# Fitting a helical minibinder to a DUF7673 protein

How does a stiff helix bind a surface made largely of loops? This site, on a DUF7673 family protein from an unclassified Endozoicomonas, mixes exposed backbone groups with charged and nonpolar side chains. A binder must cover nonpolar surface while replacing the hydrogen bonds to water that buried polar groups give up.

Target sequence: MKNTNQTIGAMNPEVSPEALDAIAEALQESRLTMADYARATEDLYHCAIQGTGTSRAAAQLLLSAYNGSNWQLDITDLCLLHGNLKKQALIFIECRLTLGEEPHRVLGSGDKKFFALARQWRRYHIRNRWKQICWECAGSGKAFVNPDDDNDDRTKTCPECGGEGLLAEVESF

Starting minibinder, 83 residues: MSKKREYLKRSKNLKSINTKEERKEFLEEEIELTEEELEEDPDNQAYQELLEALQNMLKKAEKGELKKRALKAIIHRIEEVNS

Here is the predicted structure of the unmutated complex.
């Protein structure tokens, strides 16, 4: 009779020591470094300021990692990221979780850059994100005094939104 | 700005968009054009926000509540986005 204690590798001839090492490595915590974090943060920041099709997703990711109380990523926005930028976004997320450093601290001039980023994307701050663009001023916060004269561009503070350009959605219940 | 959008702009101006139905038609056409731009660049923030503004205004226009002041505002925003 045979009564043996078996390891996964010893039982399966197709499971080599190299495969066991790969499995063990896959189960380890992240090996990502602060340099990886800085590179991913820089790549995402460059995208976030471009005003391109993926800029919102990159900005929301950066800002949510910076201040999760005020900026909340819609995870489906990450579906808009492709190629190297998607890879860097995943690296960024893992670095934020495992290294614990806030992203503005791994970016050159990070305080200034994140302040500018927050201003650029203020539409998606949690206070604003669920508001609608004001239908009276089209989001400008300014209403035309004389709409009948195409040559009269004088404006006043929009009475509908009070100058913010955004309105809370009115729920009937 | 595409030649179709330029043609529509020249054939319809603020003074020619007066009735409820004319305002609805204008907004529906601009929504369609903005959606076409978003098909080519789905995450363009300026067009996404323009689409949101147009859709909100269409809801008001459908109720007959869209004022000419709002129409002037959206025309200016369309020009800004497409400049």

All structures and binding effects here are model predictions, and experiments might show otherwise. Each mutant is built on the running best, initially the starting design, and compared with it. Swaps are always in the binder, and because they come in groups, their individual effects can only be inferred.

## Glu52Asp/Ala53Leu/Asn56Asp

These helix 3 residues converge on target Ile133. Binder Glu52 and Ala53 rest against it, while Glu52 and Asn56 hydrogen-bond to its backbone. Glu52 also forms a salt bridge with target Arg123.

Compared with the running best, the swaps produce far looser predicted binding and are dropped. The mutant cannot be placed reliably, so its contacts are unknown. Plausibly, the shorter Asp52 loses reach, leucine crowds the interface, and Asp56 lacks asparagine's hydrogen-bond donor.

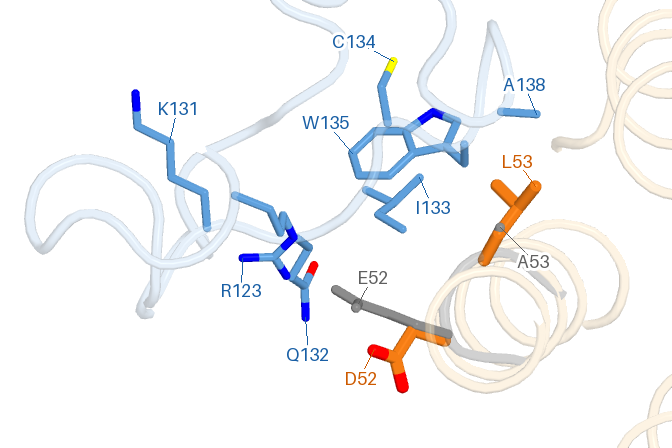
Glu52Asp and Ala53Leu are laid onto the earlier design's pose, with old side chains gray, new ones orange, and target residues including Arg123 and Ile133 blue. Here and below, any dashes link polar atoms that lie close in one sampled model; the discussion ignores those that don't recur across predictions.

## Lys68Leu/Arg69Tyr/Ala70Pro

On helix 4, Lys68 pairs with target Asp148. Binder Arg69 pairs with target Glu136 and bonds to the backbone of target Phe144, while Ala70 touches the same glutamate.

This binder is predicted to underperform the running best, which stays. The new side chains still touch the target, but the salt bridges and backbone bond disappear. Those losses may contribute, and proline could also disturb the helix.

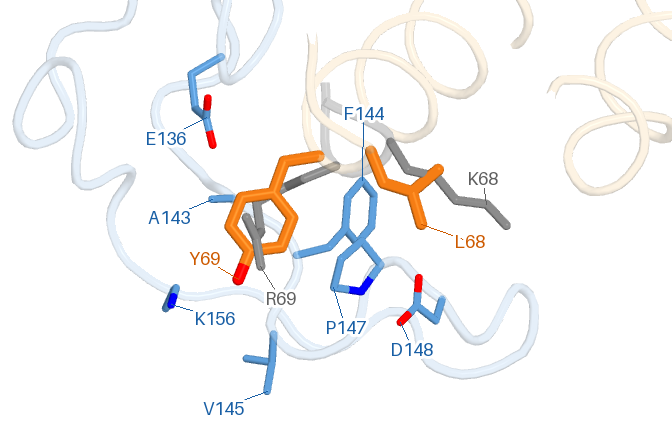
Arg69Tyr and Lys68Leu are shown with target Glu136, Phe144, Pro147 and Asp148.

## Lys67Ser/Arg69Gln

Lys67, in the loop before helix 4, only grazes target Glu136. Binder Arg69 pairs with that glutamate but also lies near the like charge of target Lys156.

The calculations indicate that the swaps favor complex formation, and this mutant becomes the running best. Ser67 hydrogen-bonds to target Glu136, and Gln69 to the backbone of target Glu136 and Phe144. Neutral polar groups may satisfy this patch while avoiding repulsion from the target's lysine.

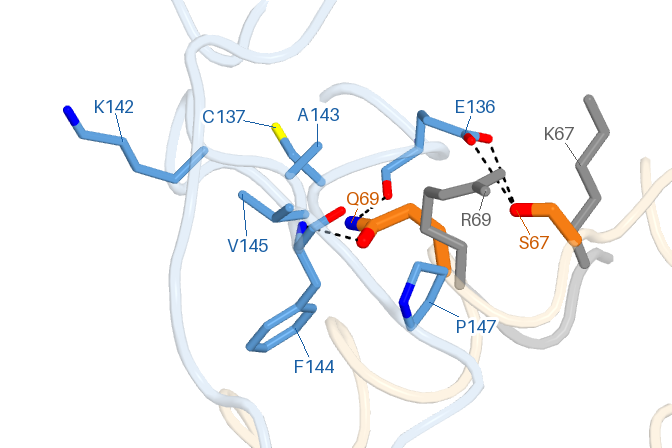
Arg69Gln and Lys67Ser are shown with target Glu136, Ala143, Phe144 and Pro147.

## Ala70Asn/Arg77Tyr

In helix 4, Ala70 lies against target Glu136, and Arg77 touches target Ala138 and hydrogen-bonds to its backbone.

With both altered, the binder's predicted grip is greatly loosened, and neither swap is kept. No dependable model of the complex emerges. Asparagine may be too large for alanine's place, and a rigid tyrosine may miss the backbone that flexible arginine reaches.

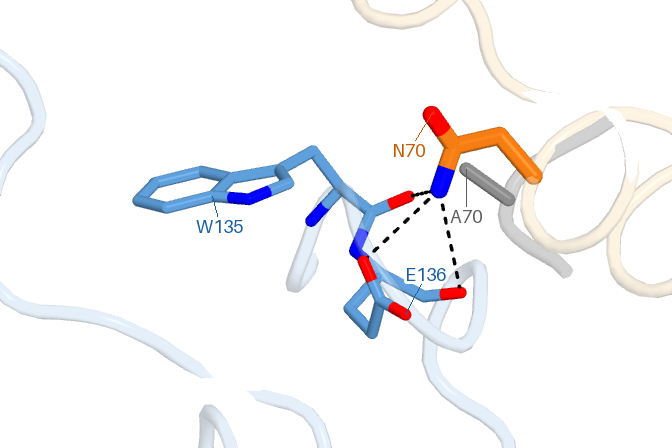
Ala70Asn is shown beside target Trp135 and Glu136.

## Gln45Phe/Gln69Val

Gln45, early in helix 3, leans on target Trp121 and Tyr124. Binder Gln69 bonds to the backbone of target Glu136 and Phe144.

With these swaps applied, predicted binding is enhanced, and both are carried forward. Phe45 keeps the aromatic neighbors and adds target Thr52, Gly53 and Arg56. Nearby, binder Asp43 gains hydrogen bonds to target Thr52 and Gly53, although binder Gln48 loses its bond to target Arg56.

Val69 gives up the backbone bonds but stays against target Glu136, Ala143 and Pro147. Better nonpolar burial probably outweighs the lost bonds, though either swap could be responsible.

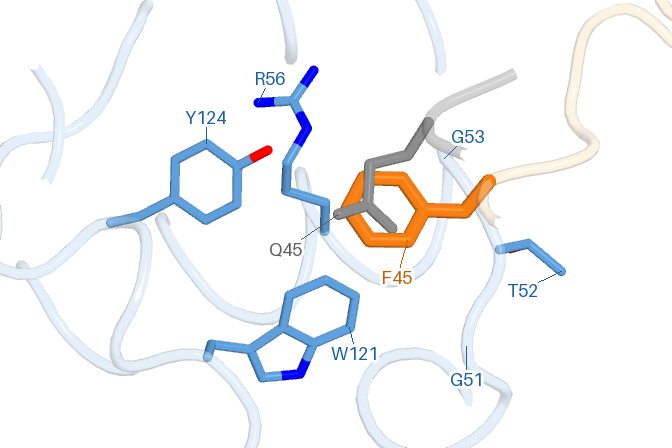
Gln45Phe is shown among target Thr52, Gly53, Arg56, Trp121 and Tyr124.

## Glu52Val/Ala73Leu/Ile74Met

Binder Glu52 engages target Arg123 and Ile133. On helix 4, Ala73 sits against target Cys137, and Ile74 just brushes target Ala138.

Think of this trio as a large downgrade to predicted binding, leaving the running best in place. Its position on the target is uncertain. Valine cannot form a salt bridge, and leucine may not fit where alanine does, so either could explain the result.

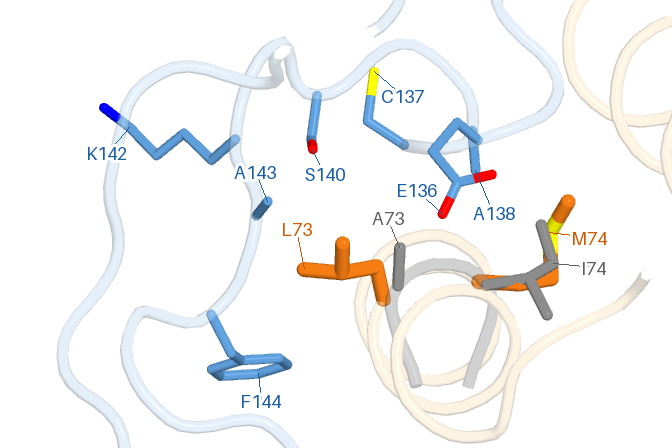
Ala73Leu and Ile74Met are shown with target Cys137, Ala138 and Phe144.

## Phe45Tyr/Ala53Gly/Ile74Thr

Binder Phe45 lies between target Gly53 and the target aromatics Trp121 and Tyr124. Binder Ala53 touches target Ile133, while Ile74 hardly reaches target Ala138.

Against the running best, these swaps produce much looser computed binding and are discarded. Tyr45 hydrogen-bonds to target Tyr124 but leaves target Gly53 and Arg56, and binder Asp43 loses hydrogen bonds. The new glycine scarcely meets target Ile133. The added hydroxyl may shift the ring, while glycine removes packing surface and tends to destabilize helices.

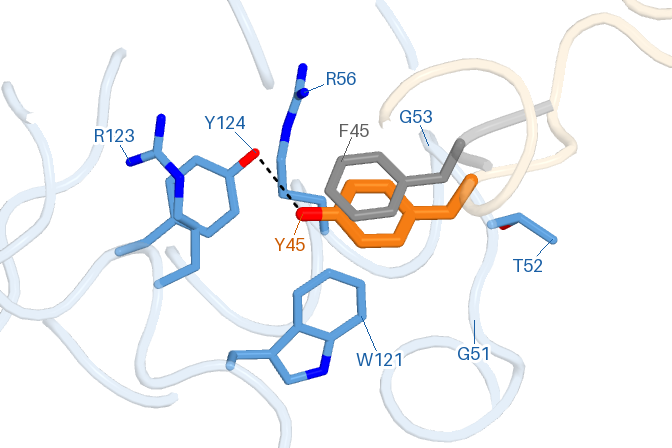
Phe45Tyr is shown with target Thr52, Gly53, Arg56, Trp121 and Tyr124.

## Ala53Phe/Asn56Tyr/Arg77Val

Binder Ala53 rests on target Ile133, whose backbone bonds to binder Asn56. Binder Arg77 bonds to the backbone of target Ala138.

This mutant is expected to fall far short of the running best and is set aside. There is no trustworthy arrangement to inspect. The aromatic rings may overfill the space beside helix 3, and valine's side chain cannot replace arginine's hydrogen bond.

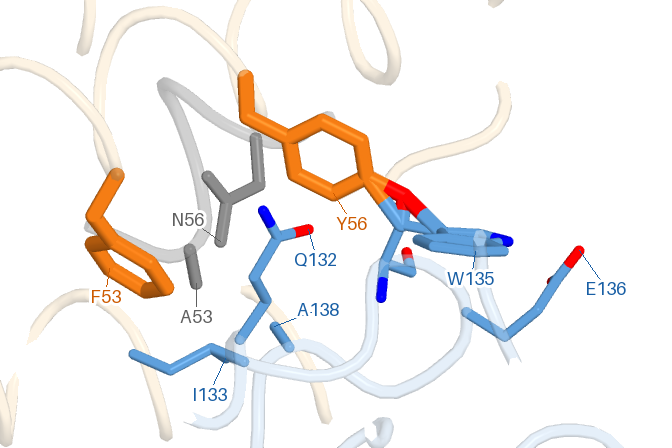
Asn56Tyr and Ala53Phe are shown near target Gln132, Ile133 and Trp135.

## Asn56Gln/Ser67Thr/Ala73Thr

Binder Asn56 touches target Gln132 and bonds to the backbone of target Ile133. Binder Ser67 bonds to target Glu136, and Ala73 meets target Cys137.

The calculations indicate that these swaps disfavor complex formation, so none is retained. Both threonines keep their predecessors' partners, but Gln56 loses the backbone bond. Its extra methylene may misplace the amide, since hydrogen bonds depend on geometry as well as on having suitable groups.

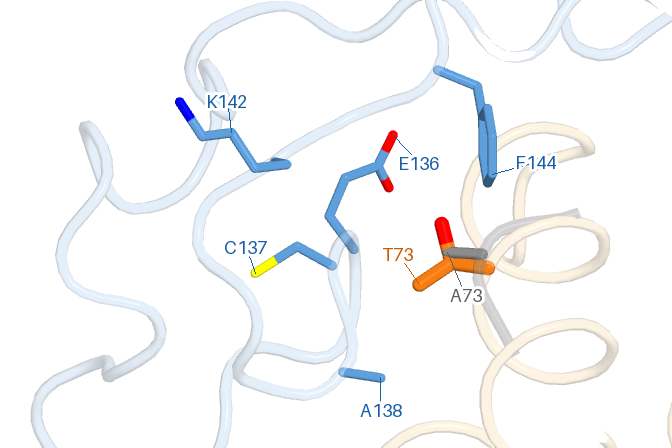
Ala73Thr is shown with target Cys137, Ala138 and Phe144.

## Phe45Ile/Ala70His

The Phe45 ring reaches from target Thr52 to target Trp121 and Tyr124, while binder Ala70 abuts target Glu136.

Once these are altered, the modelled grip is sharply loosened, and the running best stands. Ile45 loses both aromatic partners, and binder Asp43 loses hydrogen bonds. His70 gains a bond to target Glu136 and contact with target Trp135. A branched aliphatic chain may be unable to span the patch as a flat ring does.

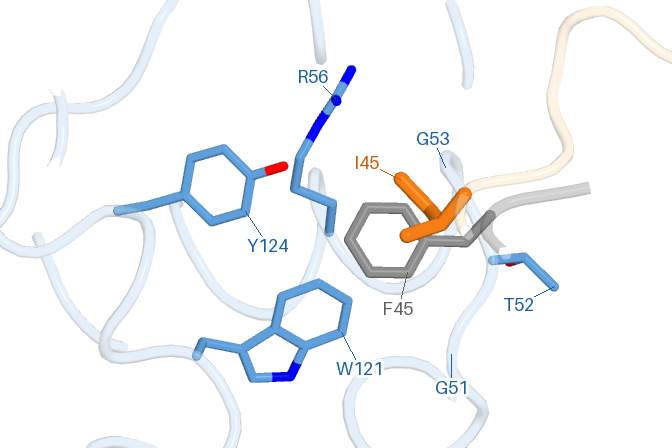
Phe45Ile is shown among target Gly51, Thr52, Gly53, Arg56, Trp121 and Tyr124.

## Gln48Ala/Lys72Glu

Gln48 on helix 3 only skims target Gly53. Lys72 on helix 4 lies along target Phe144 and Pro147 and bonds to the backbone of target Asn146, Asp149 and Asp152.

With this pair applied, predicted binding is greatly reduced, and the mutant is dropped. Its contacts cannot be assigned reliably. Charge reversal is the likelier cause, because glutamate cannot donate to backbone carbonyls and would face an aspartate-rich loop.

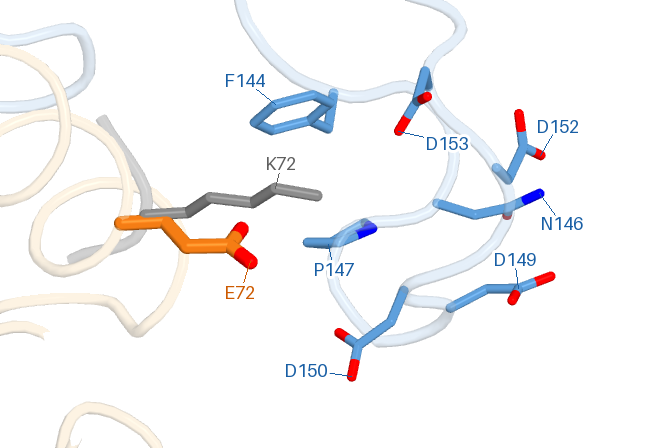
Lys72Glu is shown with target Phe144, Asn146, Pro147, Asp149 and Asp152.

## Met57Tyr/Lys68Arg

Met57 on helix 3 contacts target Trp135 and Ala138. Binder Lys68 touches target Pro147 and pairs with target Asp148.

Think of these swaps as roughly neutral for predicted binding; the running best is unchanged. Arg68 preserves lysine's contacts, and Tyr57 adds bonds to the backbone of target Trp135 and Ala138, while binder Glu49 loses contacts. The new bonds may merely repay the cost of displacing water.

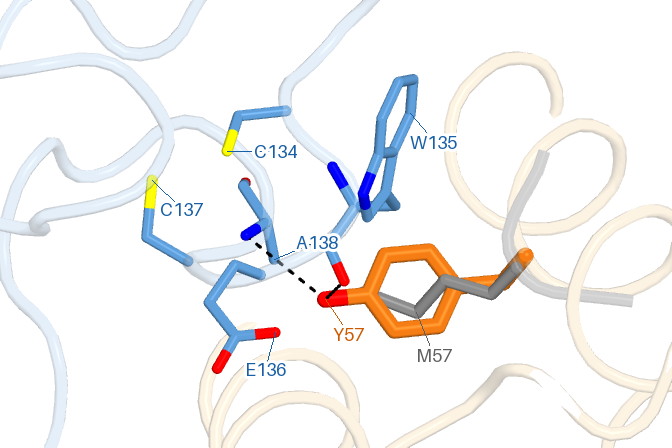
Met57Tyr is shown beside target Trp135 and Ala138.

## Asp43His/Ile74Phe

Asp43, in the loop before helix 3, hydrogen-bonds with target Thr52, Gly53 and Thr54. Binder Ile74 makes only glancing contact with target Ala138.

Relative to the running best, the pair produces looser predicted binding and is not kept. His43 touches target Gly53 and Leu80 without those hydrogen bonds, and Phe74 remains peripheral. Losing the compact carboxylate's network is the most plausible explanation.

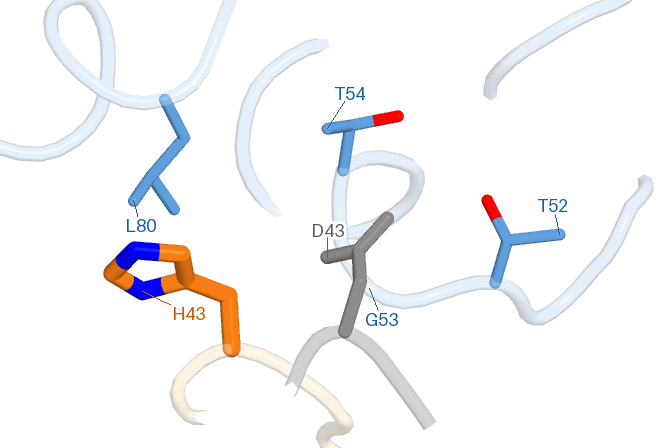
Asp43His is shown with target Thr52, Gly53, Thr54 and Leu80.

## Phe45His/Glu52Arg

Binder Phe45 covers the patch around target Trp121, and binder Glu52 forms its salt bridge with target Arg123.

In the model, this binder underperforms the running best by a wide margin and is discarded. His45 bonds to target Tyr124 but keeps packing only against target Arg56, and binder Asp43 loses hydrogen bonds. Arg52 forfeits the salt bridge and hardly contacts target Ile133. Poorer burial and charge reversal probably both contribute.

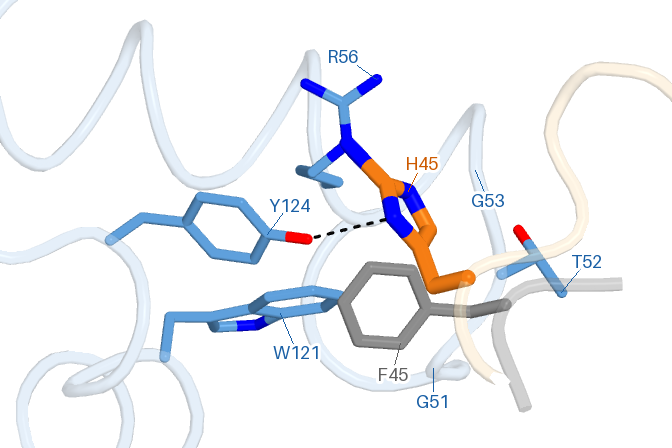
Phe45His is shown with target Arg56, Trp121 and Tyr124.

## Lys4Tyr/Tyr47Lys/Lys60Arg

Neither Lys4 on helix 1 nor Tyr47 on helix 3 touches the target consistently. Lys60, further along helix 3, lies against target Trp135.

The calculations indicate that the trio favors complex formation, making it the running best. Arg60 stays on target Trp135, Tyr4 and Lys47 make no lasting target contact, and binder Glu49 loses its contacts with target Arg123 and Ile133. The contacts do not explain the gain. Arginine's flat guanidinium may suit tryptophan, or the other swaps may help the binder's fold.

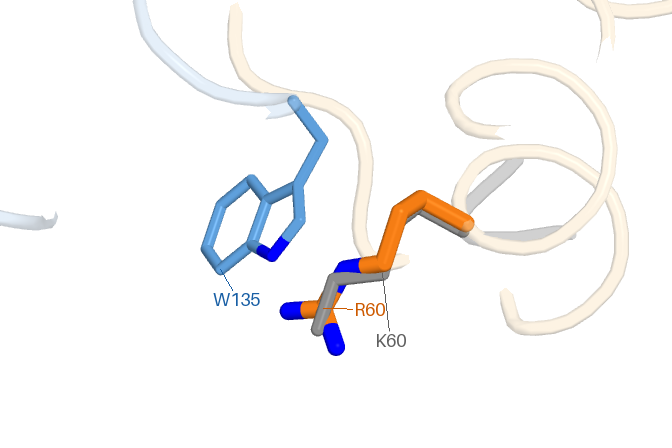
Lys60Arg is shown beside target Trp135.

## What this target wants from a binder

The overall best carries Lys4Tyr/Gln45Phe/Tyr47Lys/Lys60Arg/Lys67Ser/Arg69Val and is predicted to bind far better than the starting design.

Final sequence: MSKYREYLKRSKNLKSINTKEERKEFLEEEIELTEEELEEDPDNFAKQELLEALQNMLKRAEKGELSKVALKAIIHRIEEVNS

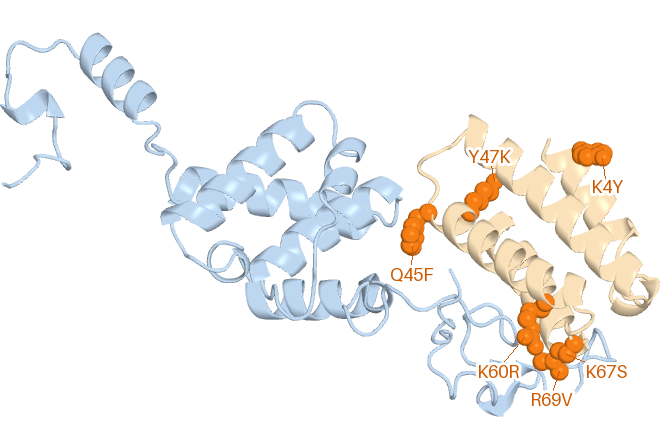
The whole final complex is shown with the target pale blue, the binder pale orange, and side chains that differ from the start as orange spheres.

Because no swap is tested alone, preferences at single positions remain inferences. Around the start of helix 3, the predictions favor binder Asp43 bonding to the target's Thr52 to Thr54 stretch, beside a nonpolar Phe45 ring against target Trp121 and Tyr124. Further along, they favor a long acidic Glu52 for target Arg123, with a small Ala53 and the short amide of Asn56 at target Ile133. Binder Met57 and Arg60 cover target Trp135, and tyrosine appears tolerated at position 57.

Around helix 4, they favor a hydroxyl at binder position 67 for target Glu136, a positive residue at 68 for target Asp148, and a compact neutral one at 69. Binder positions 70 and 73 seem best left as alanine, while Lys72 and Arg77 donate hydrogen bonds to the target's loop backbone.

The predictions argue against enlarging the closely packed alanines, reversing the charge at binder position 52 or 72, and replacing Phe45 with a polar ring or an aliphatic chain. An added hydrogen bond seems a poor trade when existing packing is lost along with it.